# A nanobody against a DUF192 protein, side chain by side chain

The starting design is a 125-residue nanobody set against a loop-rich face of its target, a DUF192 domain-containing protein from Pseudomonadota. All structures and binding effects described here are computed predictions, not measurements.

Target sequence, possibly one domain of a larger protein: MYRVDAEVAETSGRRAQGLMGRERLLPHEGMVFVFPEQRAHCMWMRNTPLPLSVAFIDEAGRIINIEQMQPHTEDNHCAARPARYALEMNLGWFAQKGLGPGATVRGLKALPPPQ

Starting nanobody: QVQLQESGGGLVQAGGSLRLSCAASGRTGSLLAVGWFRKAPGKEREFVAAIILSDDSTYYADSVKGRFAFSRDNAKNTVYLQMNSLKPEDTAVYYCVAKGPPHYFDPYSDDYDYWGQGTQVTVSS

Computed backbone of the complex, before any changes:
């Protein structure tokens, strides 16, 4: 079990901003996105200098897929199935912890509801 | 700043076709997405379609899937929405919309940064 200290993006503005312009995350820091709709959501790395991994997470808290995202790129990084949440960490964090699709992320239901 | 100019609206009989155009000007090189919303009298503004400019991924409202299709002319900074098999319920003012460079964006949402003036589409029975 690994603990994450995540900022919460539960509003439209916070989700759109994400980690843009952020130069540094500590190793256990990240951002959790709370989506109002279950969709195959996508992330983009424009204006995002941090190399990131994103885990897309279903309503039950299970990781669907993980994408590695290079800084300042325009590639789509999308959930493979409808997601309720996404968790962004420093690039490679999930792989270093041996976490992949099917792994459970706990504590998501206690997060603020999406707006 | 980005400015959007719609054209191609008009009156058409049910079953007919129209092609809407949206020409973008200004700082368009950073746009992530272009799309269309519509507003009919007595109804809330609703999503119609969107295209992600980096990879041409397209998104459509269920009510228009299979009937509406995007194309684009990059040399003219213009996207087109081909609207086929039009129905009276497609009658609305159609707004071109565009999104700047976010980290996350739901193409189905109304969270677009730029909105055109609108073009009227009227489908008679």
């Amino acid at each position: 079990m690994y603990r994450v200290d995540a900022e919460v993006a539960e509003t439209s503005g916070r989700r759109a901003q994400g980690l843009m312009g952020r130069e540094r995350l500590l190793p256990h820091e990240g951002m959790v996105f709370v989506f109002p709709e279950q969709r195959a959501h996508c992330m983009w790395m424009r204006n995002t200098p941090l190399p990131l991994s994103v885990a897309f997470i279903d309503e039950a808290g299970r990781i669907i897929n993980i994408e590695q995202m290079q800084p300042h790129t325009e590639d789509n990084h999308c959930a493979a199935r409808p997601a309720r949440y996404a968790l962004e960490m420093n690039l490679g964090w999930f792989a270093q912890k041996g976490l992949g699709p099917g792994a459970t992320v706990r504590g998501l239901k206690a997060l603020p509801p999406p707006q | 700043q980005v400015q959007l100019q719609e054209s191609g609206g008009g009156l058409v009989q049910a079953g007919g076709s129209l092609r809407l155009s949206c020409a973008a000007s200004g700082r368009t090189g950073s746009l992530l997405a272009v799309g269309w919303f519509r507003k009919a009298p007595g109804k809330e503004r609703e999503f119609v379609a969107a295209i992600i400019l980096s990879d041409d991924s397209t998104y459509y409202a269920d009510s228009v899937k299979g009937r509406f299709a995007f194309s684009r002319d990059n040399a003219k900074n213009t996207v087109y929405l081909q609207m086929n098999s039009l129905k009276p319920e497609d009658t609305a003012v159609y707004y071109c919309v565009a999104k700047g460079p976010p980290h996350y964006f739901d193409p189905y949402s109304d969270d677009y940064d730029y909105w055109g003036q609108g073009t009227q589409v009227t489908v008679s029975s």

Residues are numbered sequentially along each chain, without an antibody numbering scheme.

CDR3 makes most of the contacts. Its His103 lies against the target's Gly18, Met20, Phe33 and Glu88, with backbone hydrogen bonds to Ala16 and Trp44. Next door, Tyr104 nestles among the target's Arg15, Phe35, His41 and Met43, while Asp106 and Tyr108 meet the target's Arg39. From CDR1 and CDR2, Leu32 and Ile52 rest on the target's Trp44, the backbone of Ser30 hydrogen-bonds to Arg46, and Asp55 hydrogen-bonds to Asn76.

Each variant is built on, and compared with, the best design so far: the incumbent.

## CDR3 beside the target's Ala16, Trp44 and Arg46

With F105I, predicted affinity decreases sharply. The nanobody's Phe105 only grazes the target's Cys42 and Trp44, yet the isoleucine variant has no reliable binding pose. Such light contacts do not explain so large a loss, and the starting design remains the incumbent.

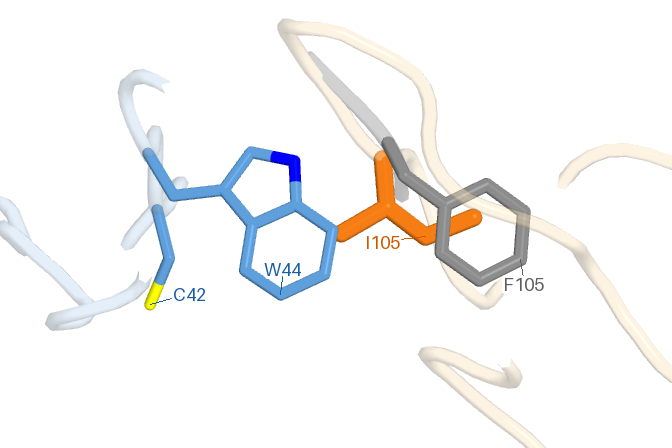
F105I near the target's Cys42 and Trp44, with the old side chain in gray, the new one in orange and target residues in blue. Only one of the repeated predictions is pictured each time, with dashes for its possible hydrogen bonds; some don't hold up in repeat predictions, and the text doesn't count them.

P102A is predicted to stabilize the complex substantially, and it becomes the incumbent. Alanine rests against the target's Ala16 just as proline did, while the nanobody's neighboring Pro101 loses its packing against Arg46. The contacts offer no obvious source for the gain. One possibility is that removing one of two consecutive, rigid prolines lets the loop seat His103 and Tyr104 with less strain.

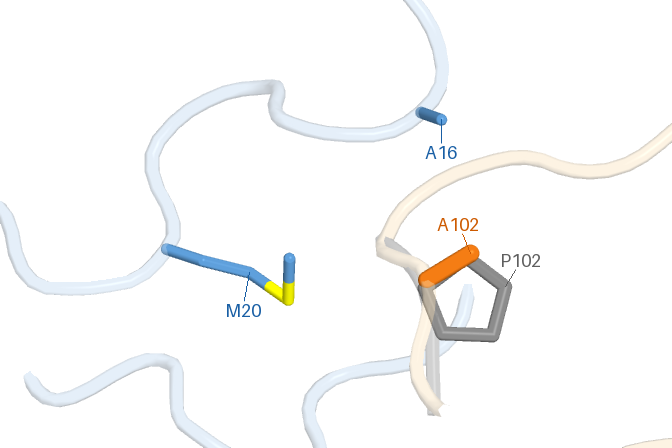
P102A with the target's Ala16 and Met20.

S30E+P101D leaves predicted affinity about the same. Asp101 replaces a loosely touching proline, forming a salt bridge with the target's Arg46 and a hydrogen bond with Asn47. Glu30, however, only brushes Arg46, and the backbone hydrogen bond to that arginine now comes from the nanobody's Leu31. Charged groups give up favorable contacts with water when they pair, which may be why the new bridge brings no net benefit. Neither substitution is kept.

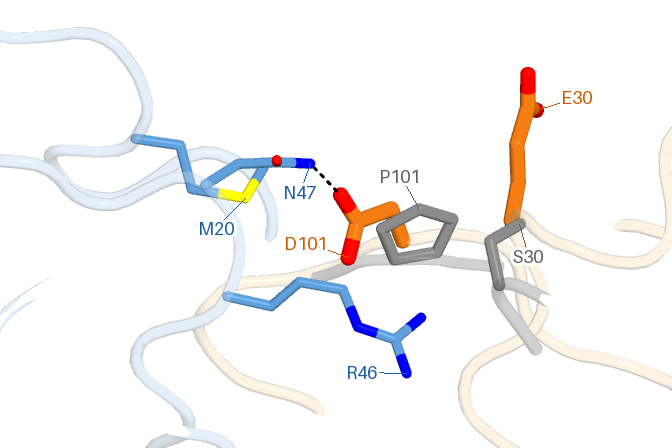
P101D and S30E with the target's Met20, Arg46 and Asn47.

F105Y also makes little difference to predicted affinity. Tyrosine retains the aromatic ring and leans more fully on the target's Trp44 than phenylalanine does. The added hydroxyl finds no hydrogen-bond partner on the target, and the incumbent keeps Phe105.

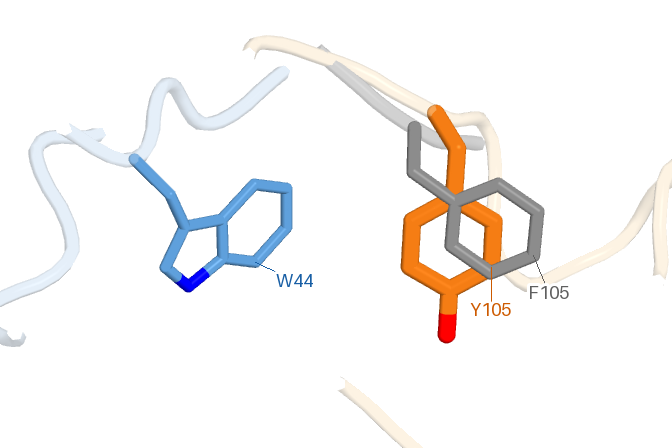
F105Y beside the target's Trp44.

## The middle of CDR3 and its CDR1 and CDR2 neighbors

Y104I is predicted to destabilize the complex severely. The nanobody's Tyr104 fills the space among the target's Arg15, Phe35, His41 and Met43 and hydrogen-bonds to His41. Isoleucine is shorter, branched and incapable of that bond, which plausibly explains why no dependable pose emerges. The tyrosine stays.

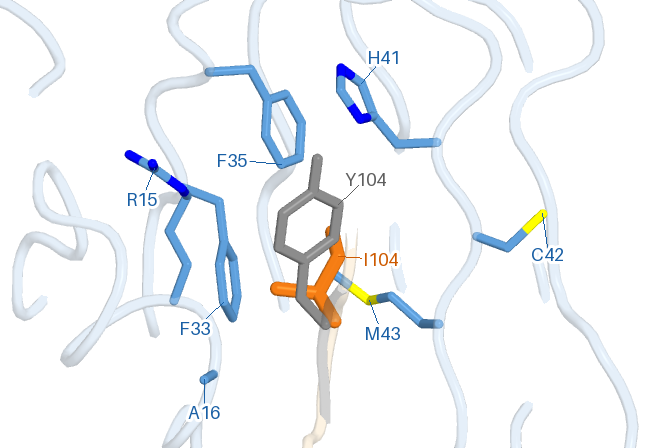
Y104I amid target residues including Arg15, Phe35, His41 and Met43.

Predicted affinity falls steeply for I52W+H103D, and the variant is set aside. It has no convincing pose to inspect. Tryptophan adds considerable bulk where Ile52 met the target's Trp44. Aspartate removes the histidine ring from its place against Met20 and Phe33, and puts a negative charge where His103 hydrogen-bonded to the target's acidic Glu88. Either change could be responsible.

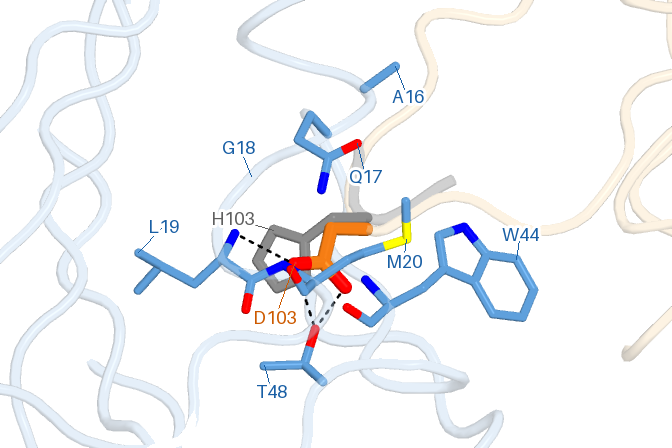
H103D with nearby target residues including Ala16, Gly18, Met20 and Trp44.

L31Y+F105N brings a large decrease in predicted affinity. Tyr31 trades leucine's faint contact with the target's Arg46 for an equally faint one with Trp44, and Asn105 makes no lasting target contact. Elsewhere, Pro101 returns to Arg46, but Ser30 loses its backbone hydrogen bond there and Asp106 its packing against Arg39. A small polar residue may be a poor neighbor for the target's tryptophan, though Tyr31 could share the blame. Both are dropped.

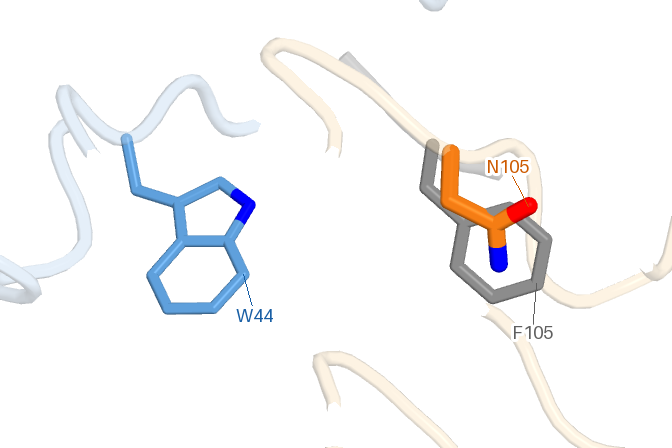
F105N next to the target's Trp44.

## The patch around the target's Arg39

D106N+Y108P is predicted to destabilize the complex strongly and is not retained. Asn106 hydrogen-bonds to the target's Glu37 and Arg39 but, being neutral, cannot preserve aspartate's salt bridge. Pro108 hardly reaches the arginine that tyrosine lay against. A new salt bridge from the nanobody's Asp110 to Arg15 and a backbone hydrogen bond from Gly29 to Arg46 do not compensate. Arg39 loses both a charge partner and an aromatic neighbor, so their contributions cannot be separated.

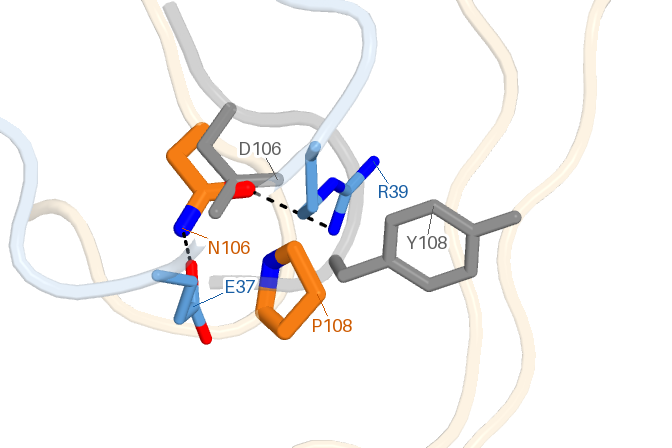
D106N and Y108P with the target's Glu37 and Arg39.

For Y108F, predicted affinity is essentially unchanged. Phenylalanine lies against the target's Arg39 as tyrosine does, suggesting that the hydroxyl adds little to this contact. The incumbent still carries only P102A.

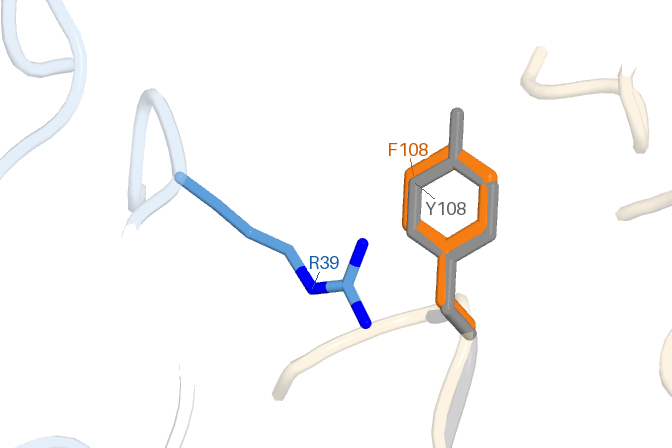
Y108F against the target's Arg39.

## Around the target's Trp44 and His41

Predicted affinity increases with G29S+F105I, which becomes the incumbent. Ile105 now packs against the target's Trp44, while Ser29, like the glycine before it, only skims Arg46. Other nanobody residues gain contacts too: Leu31 makes a backbone hydrogen bond to Arg46, Ser54 meets Glu74, and Asp55 hydrogen-bonds to Trp44.

This is the same F105I that fared so poorly in the starting design. Here it has Ala102 and Ser29 for company, and either might change how the loops settle. The gain belongs to the pair in this background, since neither substitution is tested alone in it.

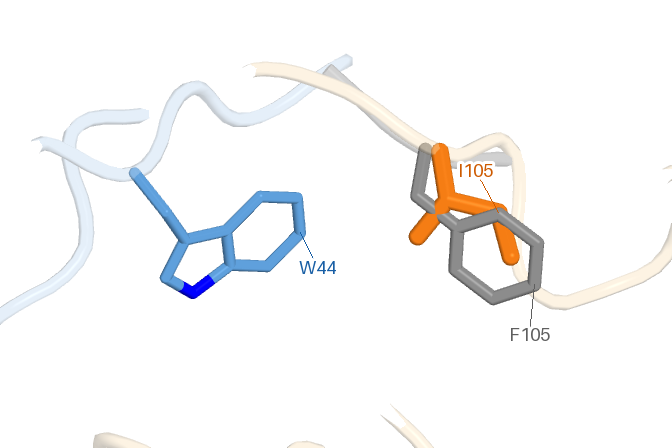
F105I beside the target's Trp44.

Y104R causes a steep drop in predicted affinity, leaving the incumbent in place. No credible pose remains. Arginine has length and can donate hydrogen bonds, but it lacks tyrosine's aromatic ring and would bring positive charge close to the target's Arg15. Like isoleucine, it seems a poor match for the space by Phe35, His41 and Met43.

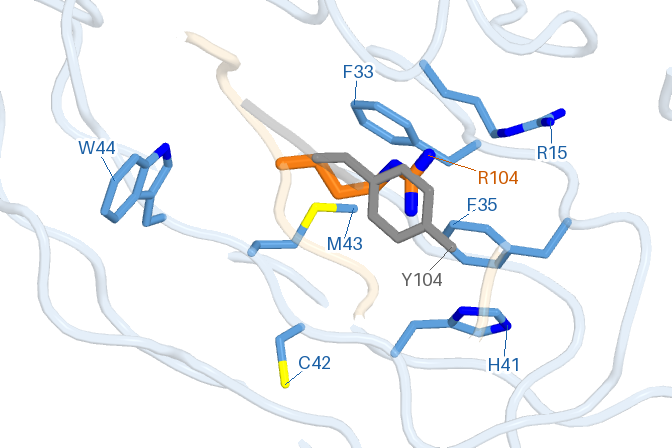
Y104R among target residues including Arg15, Phe35, His41 and Met43.

S54Y is predicted to stabilize the complex and is carried forward. In CDR2, Ser54 touched the target's Glu74 and hydrogen-bonded to its backbone. Tyrosine gives up that bond but reaches across Trp44, Arg46 and Glu74. A broad ring suits both the tryptophan's flat face and the long arginine side chain. That coverage apparently outweighs the accompanying loss of Leu31's bond to Arg46 and Ile105's packing against Trp44.

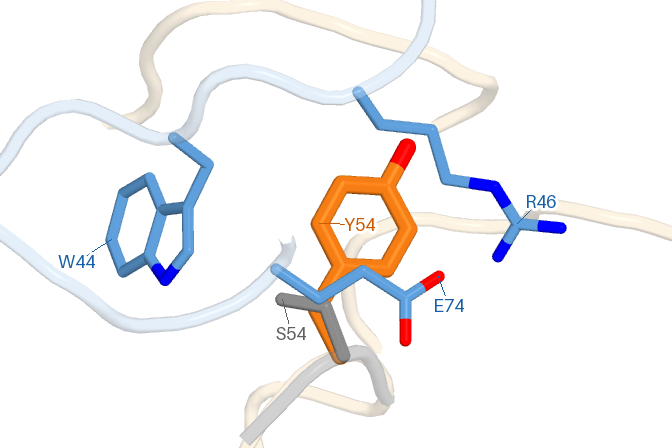
S54Y with the target's Trp44, Arg46 and Glu74.

With Y104F+D111Y, predicted affinity decreases markedly, and the variant is discarded. Again there is no trustworthy pose. Phe104 retains the ring but lacks the hydroxyl for bonding to the target's His41, while Tyr111 replaces an aspartate in only marginal contact with Ser12. The missing hydroxyl is a tempting explanation, consistent with the other losses at position 104, but the bulkier, uncharged residue at 111 may also matter.

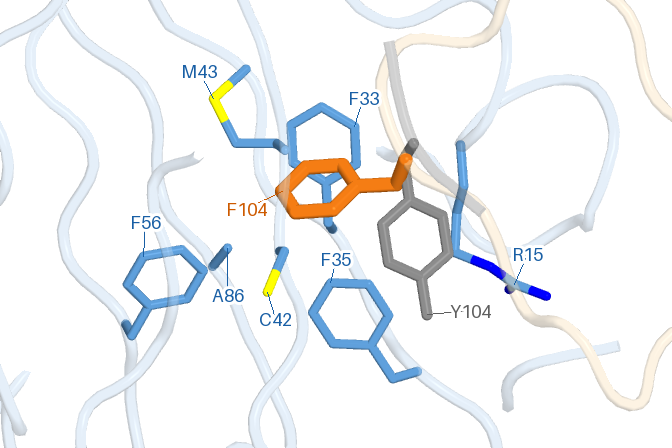
Y104F with target residues including Arg15, Phe33, Phe35 and Met43.

## The target's Ala16, Arg46 and Asn76 revisited

Y54S+A102T is predicted to destabilize the complex greatly, so Tyr54 and Ala102 stay. Serine makes only glancing contact with the target's Trp44, Glu74 and Asn76. Thr102 gains a hydrogen bond to the backbone of Ala16 and touches Trp44, and Ile105 regains that tryptophan, but Asp55 loses its bond to Trp44 and His103 its contact with Met43. Undoing S54Y should cost something. The size of this loss suggests that the branched threonine also disturbs the fit, despite its added contacts.

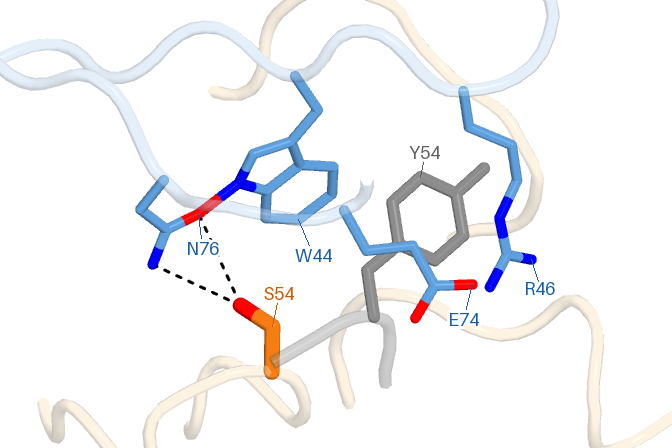
Y54S with the target's Trp44, Arg46, Glu74 and Asn76.

Predicted affinity holds roughly steady for S30D+Y108F. Asp30 turns serine's hydrogen bond with the target's Arg46 into a salt bridge, and Phe108 preserves the contact with Arg39. As with Asp101 earlier, a charge pair at Arg46 comes with no clear gain, and the incumbent is unchanged.

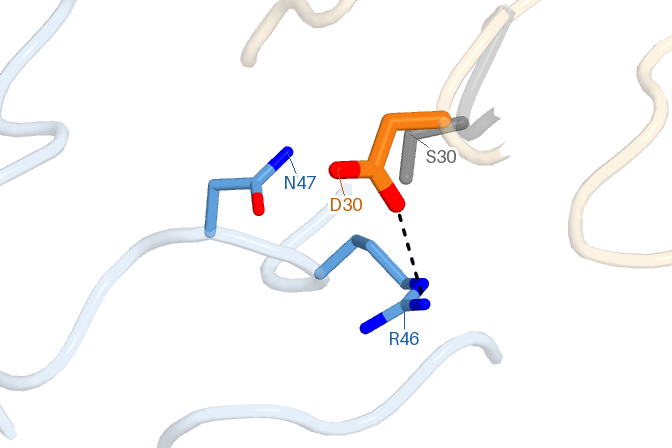
S30D near the target's Arg46 and Asn47.

S57D+A102R produces a major decrease in predicted affinity and is not kept. The nanobody's Ser57 had only a slight contact with the target's Asn76, whereas Ala102 sat against Ala16, directly beside His103. With no reliable pose, the cause is uncertain. Crowding by the long arginine would fit the poorer results with proline and threonine at 102, although Asp57 cannot be excluded.

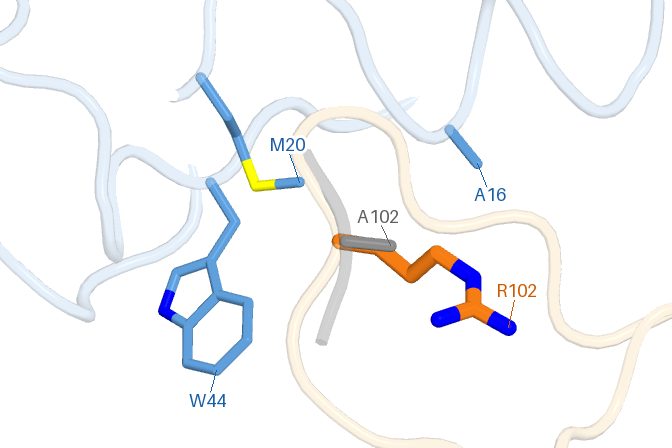
A102R with the target's Ala16, Met20 and Trp44.

## What this target wants

The best design overall is G29S+S54Y+P102A+F105I. It has a confidently modelled interface and much higher predicted affinity than the starting nanobody.

Final nanobody: QVQLQESGGGLVQAGGSLRLSCAASGRTSSLLAVGWFRKAPGKEREFVAAIILYDDSTYYADSVKGRFAFSRDNAKNTVYLQMNSLKPEDTAVYYCVAKGPAHYIDPYSDDYDYWGQGTQVTVSS

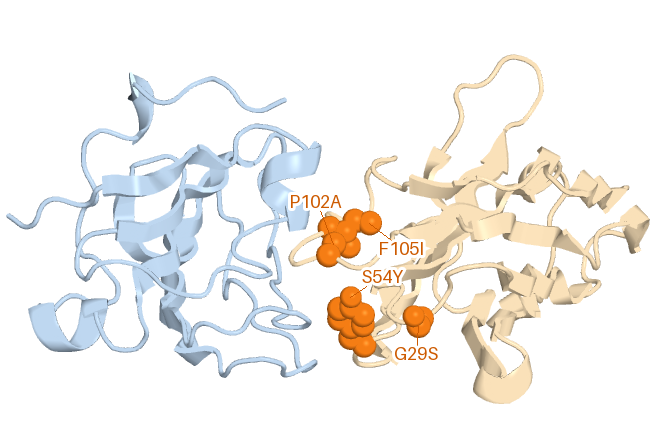
The final complex, with the target in pale blue, the nanobody in pale orange and the side chains that differ from the start as orange spheres.

The predictions favor an interface centered on the nanobody's positions 102 to 104. They prefer a small alanine at 102 against the target's Ala16, and tyrosine at 104, with a ring for Phe35 and Met43 and a hydroxyl for His41. Histidine at 103 bonds to the target's backbone and Glu88, though its importance is inferred from its contacts and one double substitution.

Around the target's Trp44, the predictions favor broad coverage: Leu32 and Ile52 for hydrophobic contact, Asp55 for hydrogen bonding, and Tyr54 extending toward Arg46 and Glu74. Position 105 depends on context, with isoleucine favored only alongside Ser29 and Ala102. At the target's Arg39, they support keeping Asp106 together with an aromatic residue at 108, either tyrosine or phenylalanine.

They argue against replacing Tyr104, enlarging Ala102, putting acid at 103 beside the target's Glu88, or stripping Arg39 of both partners. Extra salt bridges to the target's Arg46 are tolerated but bring no predicted advantage in the combinations tried.